# Editing a minibinder against a Bacillaceae methyltransferase domain-containing protein

The target was a methyltransferase domain-containing protein from Bacillaceae, possibly a single domain of it. Its site combined a largely hydrophobic group of strands, including one at the N-terminus, with neighbouring loops and helices.

Target sequence: MDAVMAINSIEWVEQPLQVLNEFQKVLKPGGKLFLGLLGPTAGPRAHSYQRLYGKEAICNTMMPWEFERLALENGWELMDGMPVYKEEAKKLDTTNLPRFLKQALTFMWVFEFQKK

The 75-residue starting minibinder: MIAELENVDAEELREILRSLFKNPGGEPSKFRDSEDGIDLSAIAKILHEVLSELTDEELDRYAYVPMVFRFRMRN

This is the structural model for those sequences.
Amino acid sequence: MDAVMAINSIEWVEQPLQVLNEFQKVLKPGGKLFLGLLGPTAGPRAHSYQRLYGKEAICNTMMPWEFERLALENGWELMDGMPVYKEEAKKLDTTNLPRFLKQALTFMWVFEFQKK
Amino acid sequence: MIAELENVDAEELREILRSLFKNPGGEPSKFRDSEDGIDLSAIAKILHEVLSELTDEELDRYAYVPMVFRFRMRN
């Protein structure tokens, strides 16, 4: 495969690194991974509330900045990143925020990675 | 949902994504076989463009639907 685009996918698994390794296997050398990862304001992230009652939640805890680090440590080069905001965040001036804070406000962060 | 796309151009990808995000659980629109294919560097921008067209309700609806697309260029 020349590229993979994965949306709403890796946040549902217990072992995100295993999924990253599967993407490497299907991609040609220099192949591209485009990944839309749910940010803190996405509806499915609210299921984390159940953990306060000692229950398991189906969405894991991995946030865009954590996934970014995981990928960089495990054979991916970061080529680009873009925010998708819900309407409440669009009312804010996010232009000059550092990347971490831009990611903290997202519904989803869209990554472009290249396989090393 | 897992789909394999061969030589999809940018307008076809926009159409596929718009259809899937507006009608969850539907089949992707059939794409036209294009000689030029897509510039792979444009995929993230197209995804961002289409997602930016959705309302908060639409975004949260599709957030529960895993989607994986595999792209193949013509040899």
């Amino acid at each position: 495969m020349d590229a993979v685009m994965a949306i709403n996918s890796i946040e549902w698994v217990e072992q995100p690194l295993q999924v990253l390794n599967e993407f490497q296997k299907v991609l040609k050398p220099g192949g591209k991974l485009f990944l839309g990862l749910l940010g803190p304001t996405a509806g499915p992230r609210a299921h984390s509330y159940q953990r306060l009652y000692g229950k398991e939640a189906i969405c894991n805890t991995m946030m865009p900045w954590e996934f970014e680090r995981l990928a960089l440590e495990n054979g991916w080069e970061l080529m680009d990143g873009m925010p998708v905001y819900k309407e409440e965040a669009k009312k804010l001036d996010t232009t000059n925020l550092p990347r971490f804070l831009k990611q903290a406000l997202t519904f989803m962060w869209v990554f472009e990675f290249q396989k090393k | 949902m897992i789909a394999e796309l061969e030589n999809v151009d940018a307008e076809e990808l926009r159409e596929i994504l718009r259809s899937l995000f507006k009608n969850p659980g539907g089949e992707p629109s059939k794409f036209r076989d294009s000689e030029d294919g897509i510039d792979l560097s444009a995929i993230a921008k197209i995804l961002h463009e289409v997602l930016s067209e959705l309302t908060d309700e639409e975004l949260d609806r599709y957030a529960y639907v895993p989607m994986v697309f595999r792209f193949r260029m013509r040899n």

The binder's second strand paired with the target's backbone from D2 to I7. Its second helix lay against target M5, F34, M82 and V110, and its third reached target P44, H47, K86 and F107.

All structures and binding changes were computed, and none was confirmed by measurement. Each variant was made from and compared with the baseline, the best design up to that point.

## L51Y

The L51Y edit in the second helix left computed binding about the same and was not kept. Leucine had touched target V84, and tyrosine also reached I7 and M108. However, binder Y62 and V65 lost their backbone hydrogen bonds to target N8, which may have offset the added packing.

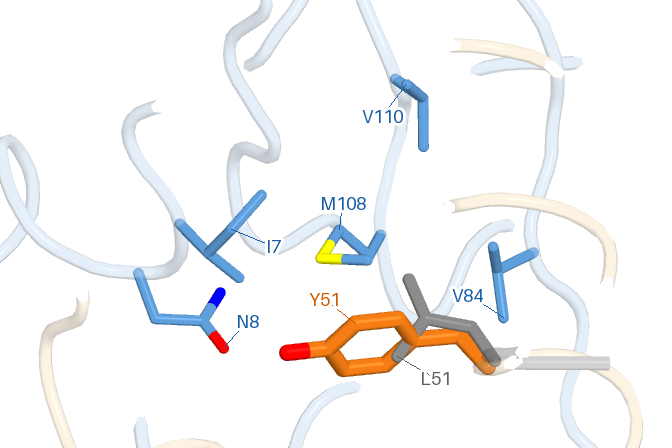
L51Y, with the old side chain in gray, the new one in orange, and target I7, N8, V84, M108 and V110 in blue. In every panel, a dashed line is a polar contact in that particular model; some don't hold up in repeat predictions, and the text doesn't count them.

## L40I and L59F

A variant combining L40I and L59F scored about level with the baseline and was set aside. In the second helix, isoleucine retained target D2 and A3 and added K32 and F34. In the third, phenylalanine extended the contact with target F107 to V84 and K86. Binder K45 and Y64 lost contacts meanwhile, so gains and losses perhaps cancelled.

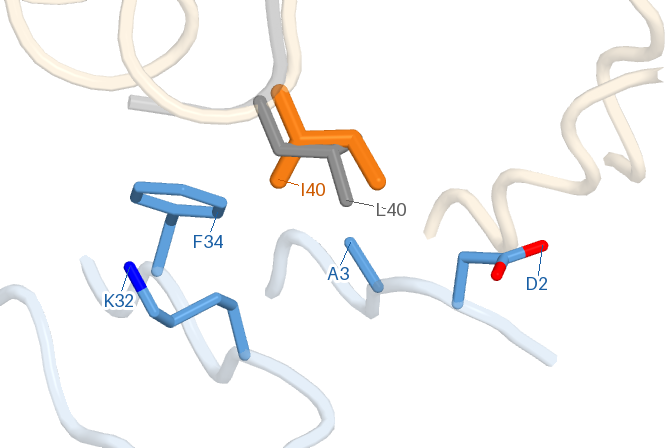
L40I beside target D2, A3, K32 and F34.

## L40M

With L40M, computed binding was essentially unchanged, and leucine stayed. Methionine only grazed target D2, A3 and F34, whereas leucine had rested against the first two. Close packing there therefore seemed dispensable.

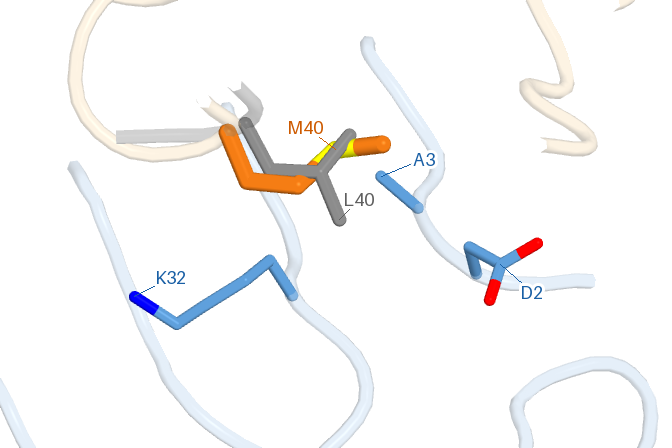
L40M near target D2, A3 and K32.

## V65A and R70F

The modelled interface improved with V65A and R70F, and this variant became the baseline. In the second strand, arginine had contacted only target M1, while phenylalanine also lay against V4 and V26. Alanine, in the preceding loop, lost valine's backbone hydrogen bond to target N8 and merely brushed I7 and N8. An aromatic ring on a nonpolar patch was a plausible source of the gain, but neither edit was tested alone.

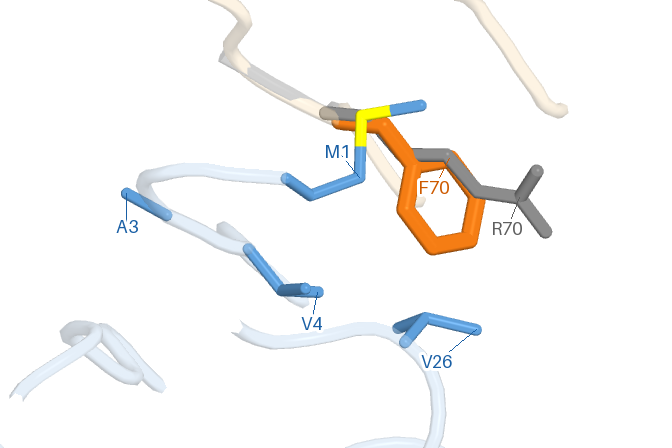
R70F with target M1, A3, V4 and V26.

## L40T

L40T gave a poorer predicted binder and was dropped. Threonine kept the contact with target A3 but lost D2. Since methionine had been tolerated with little contact, that loss was an incomplete explanation. A small, polar side chain may also have supported the binder's helix less well.

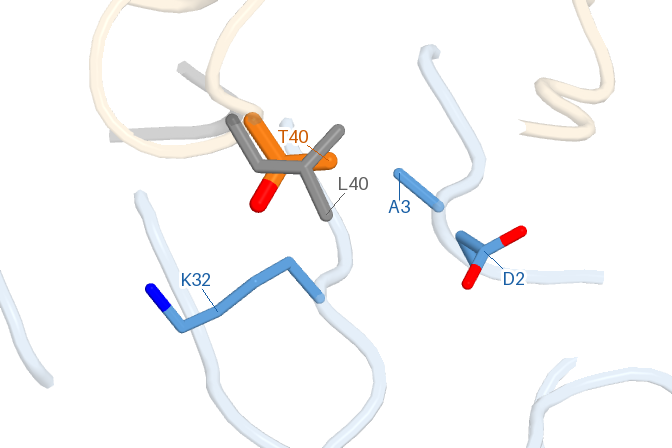
L40T beside target D2, A3 and K32.

## D56A and Y64M

Computed binding went down sharply with D56A and Y64M, both in the third helix, and neither was retained. Alanine removed a like-charge pairing with target E87, but also the packing against that residue and a hydrogen bond to its backbone. Methionine touched target W12, P44 and H47 without reproducing tyrosine's hydrogen bond to H47. Either lost bond, or both, could have contributed.

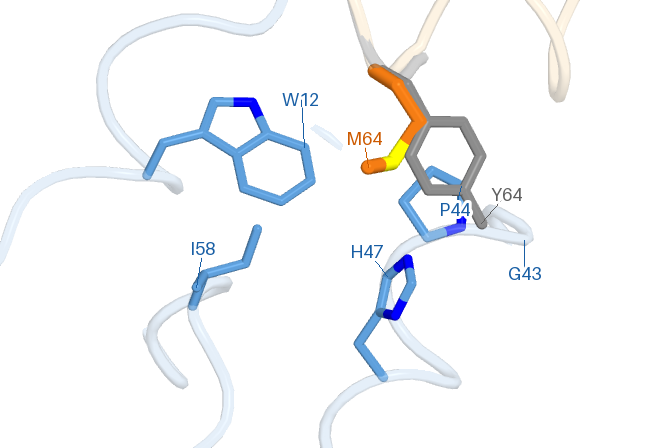
Y64M among target W12, G43, P44, H47 and I58.

## E4M and L17K

Together, E4M and L17K scored far below the baseline and were discarded. In the first strand, glutamate had contacted target M1, whereas methionine found no stable partner. In the first helix, lysine met target W12 in place of leucine's partner, M5. Binder L47 also lost M5, suggesting a disturbed hydrophobic cluster, although the two edits could not be separated.

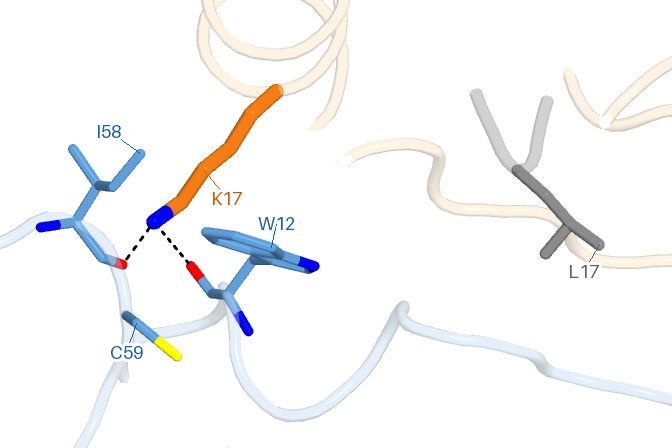
L17K, with the old binder laid onto the new pose, near target W12, I58 and C59.

## L47T and L59P

The modelled interface deteriorated greatly with L47T and L59P, so the baseline stood. Binder L47 had covered target M5, I7 and V110, and binder L59 had covered target V84 and F107. The variant could not be placed reliably, leaving its contacts unknown. Threonine offers less nonpolar surface and proline tends to break helices, so either could have undermined the fit.

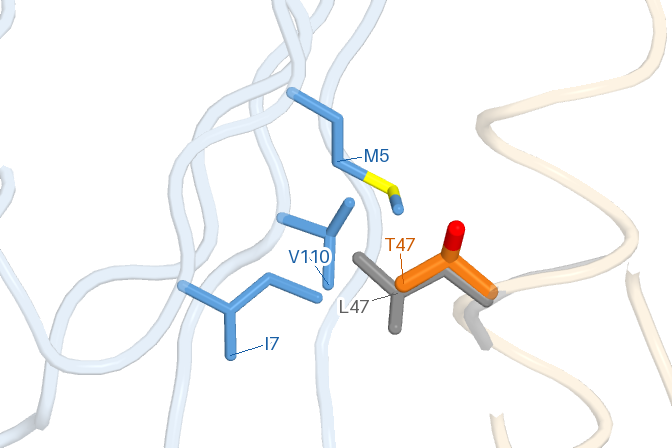
L47T with target M5, I7 and V110.

## L51F

The L51F variant scored below the baseline and was not adopted. Phenylalanine extended leucine's contact with target V84 to I7 and M108, as tyrosine had done without penalty on an earlier baseline. The contacts did not explain the difference, but neither ring turned wider reach into a predicted gain.

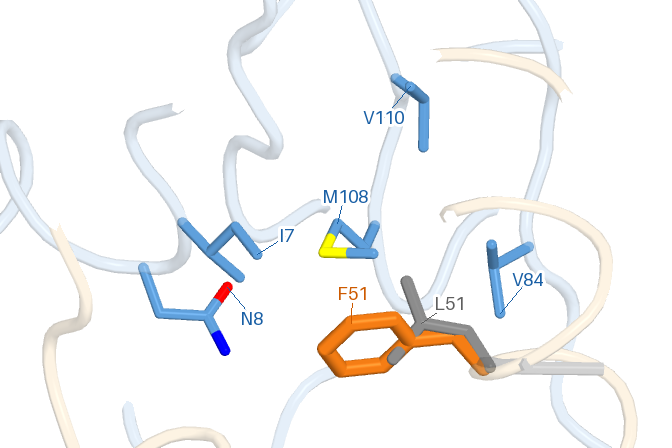
L51F among target I7, N8, V84, M108 and V110.

## L47E

Computed binding went down with L47E, and leucine was retained. Glutamate touched the same target residues, M5, I7 and V110. The likely cost was chemical: a carboxylate on this hydrophobic surface would give up water without gaining a compensating charge.

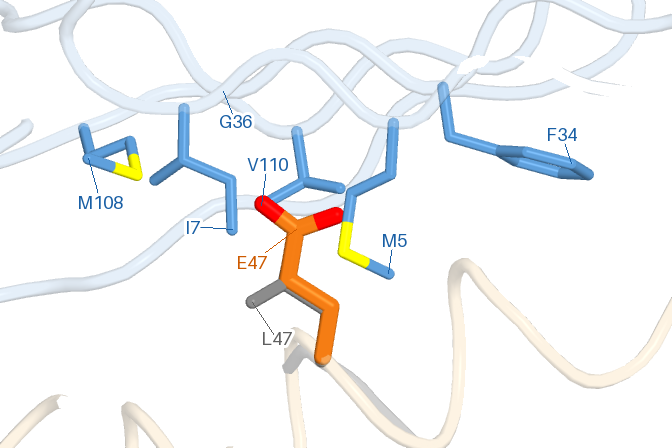
L47E facing target M5, I7, F34, M108 and V110.

## F71E

F71E made the design a poorer predicted binder and was rejected. In the second strand, phenylalanine had lain against target A3 and M5 while its backbone bonded to D2 and A3. Glutamate held no lasting contact, and the binder shifted, with its M1 replacing its M67 as the backbone partner of target I7. The ring had probably helped anchor the strand pairing.

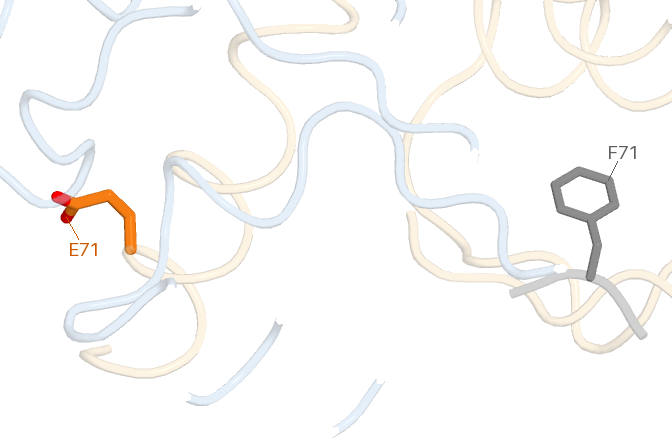
F71E, with the old binder laid onto the new pose and no target residue close enough to be drawn.

## A44Q and M73Y

The modelled interface held about steady with A44Q and M73Y, which were not carried forward. In the second helix, glutamine kept alanine's contact with target F34, added D80 and M82, and hydrogen-bonded to the V110 backbone. Tyrosine, near the binder's end, repeated methionine's contacts with target D2. The cost of fixing and desolvating glutamine may have balanced its new bond.

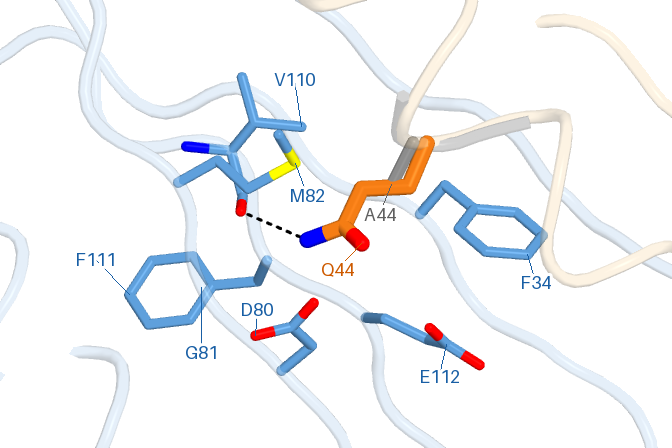
A44Q near target F34, D80, M82, V110 and E112.

## Y62M

Computed binding went up with Y62M, and the edit joined the baseline. This third-helix position kept its backbone hydrogen bond to target N8 and gained a contact with F107. Flexible methionine probably fitted against that ring more readily than tyrosine, although contacts also shifted elsewhere, with binder Y64 exchanging target I58 for W12.

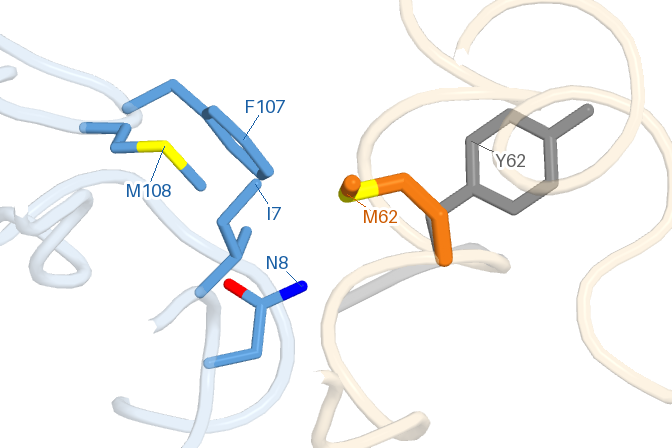
Y62M beside target I7, N8, F107 and M108.

## Y64F and F69R

Y64F with F69R produced a much poorer predicted binder, and both were dropped. Lacking the hydroxyl, binder F64 still touched target P44 and H47 but lost the H47 hydrogen bond and the W12 contact. Arginine gave up phenylalanine's packing and backbone bond with target M5, pairing with I7 instead. Both variants that replaced binder Y64 thus fared badly, but each carried a second edit that could have been responsible.

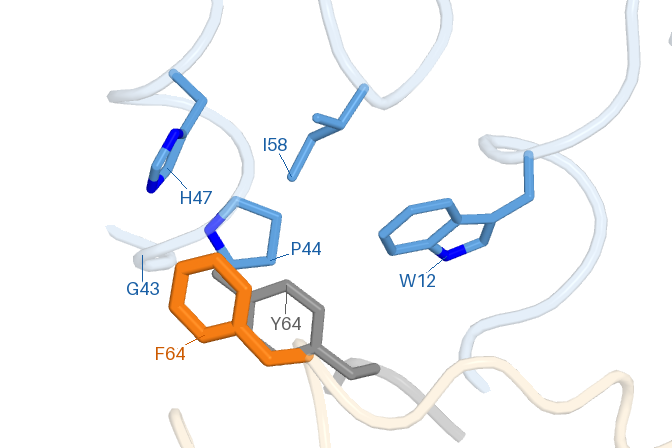
Y64F among target W12, G43, P44, H47 and I58.

## L40G and F69V

The modelled interface deteriorated with L40G and F69V, leaving the baseline in place. Glycine lost leucine's contact with target D2 and only skimmed F34. Valine preserved both the backbone bond and the contact with target M5. Reduced nonpolar bulk at either position, or a helix loosened by glycine, could have caused the decline.

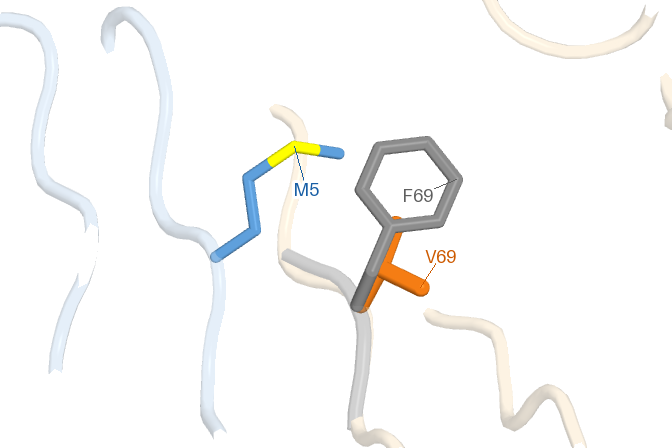
F69V against target M5.

## V68T

The V68T variant scored about the same as the baseline and was not kept. Both side chains made only glancing contact with target V4, M5, A6, S9 and F23. Their similar shapes and shared preference for strands probably made the exchange neutral.

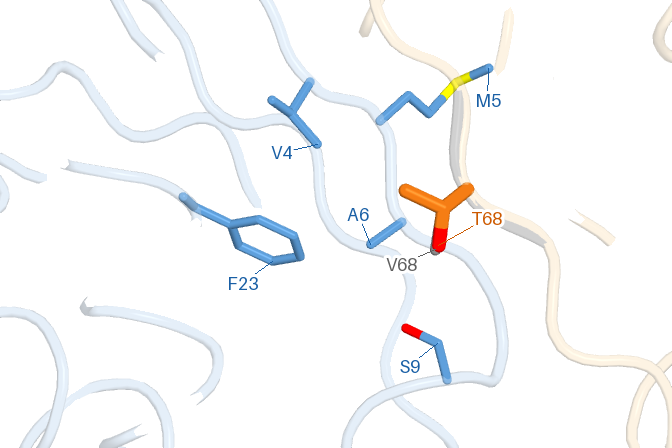
V68T near target V4, M5, A6, S9 and F23.

## The design with Y62M, V65A and R70F

The best design overall carried Y62M, V65A and R70F. It scored far above the starting design, and its interface was predicted with confidence.

Final sequence: MIAELENVDAEELREILRSLFKNPGGEPSKFRDSEDGIDLSAIAKILHEVLSELTDEELDRMAYAPMVFFFRMRN

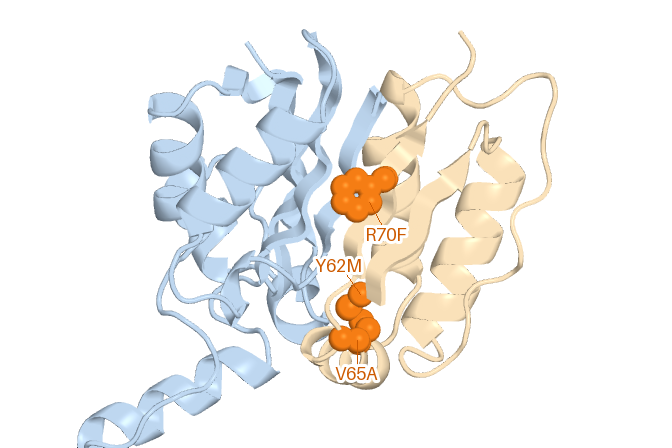
The whole final complex, with the target in pale blue, the binder in pale orange and the side chains that differ from the start as orange spheres.

The predictions favored a binder strand paired with the target's N-terminal strand and carrying phenylalanines at 69, 70 and 71. The evidence was most direct for binder F71, while F70 was favored in company with A65. On the binder's helices, they favored leucine at 47 over target M5, I7 and V110, methionine at 62 against target F107, and a sizeable nonpolar residue at 40. Leucine sufficed at binder positions 51 and 59. Paired edits suggested, less firmly, keeping binder L17 and the hydrogen bonds from binder D56 and Y64 to target E87 and H47.

The predictions disfavored charge at the binder's hydrophobic positions 47 and 71, and possibly at 17 and 69. They also argued against small residues at 40, phenylalanine at 51 and, tentatively, proline in the third helix. Additional contacts alone did not reliably raise computed binding.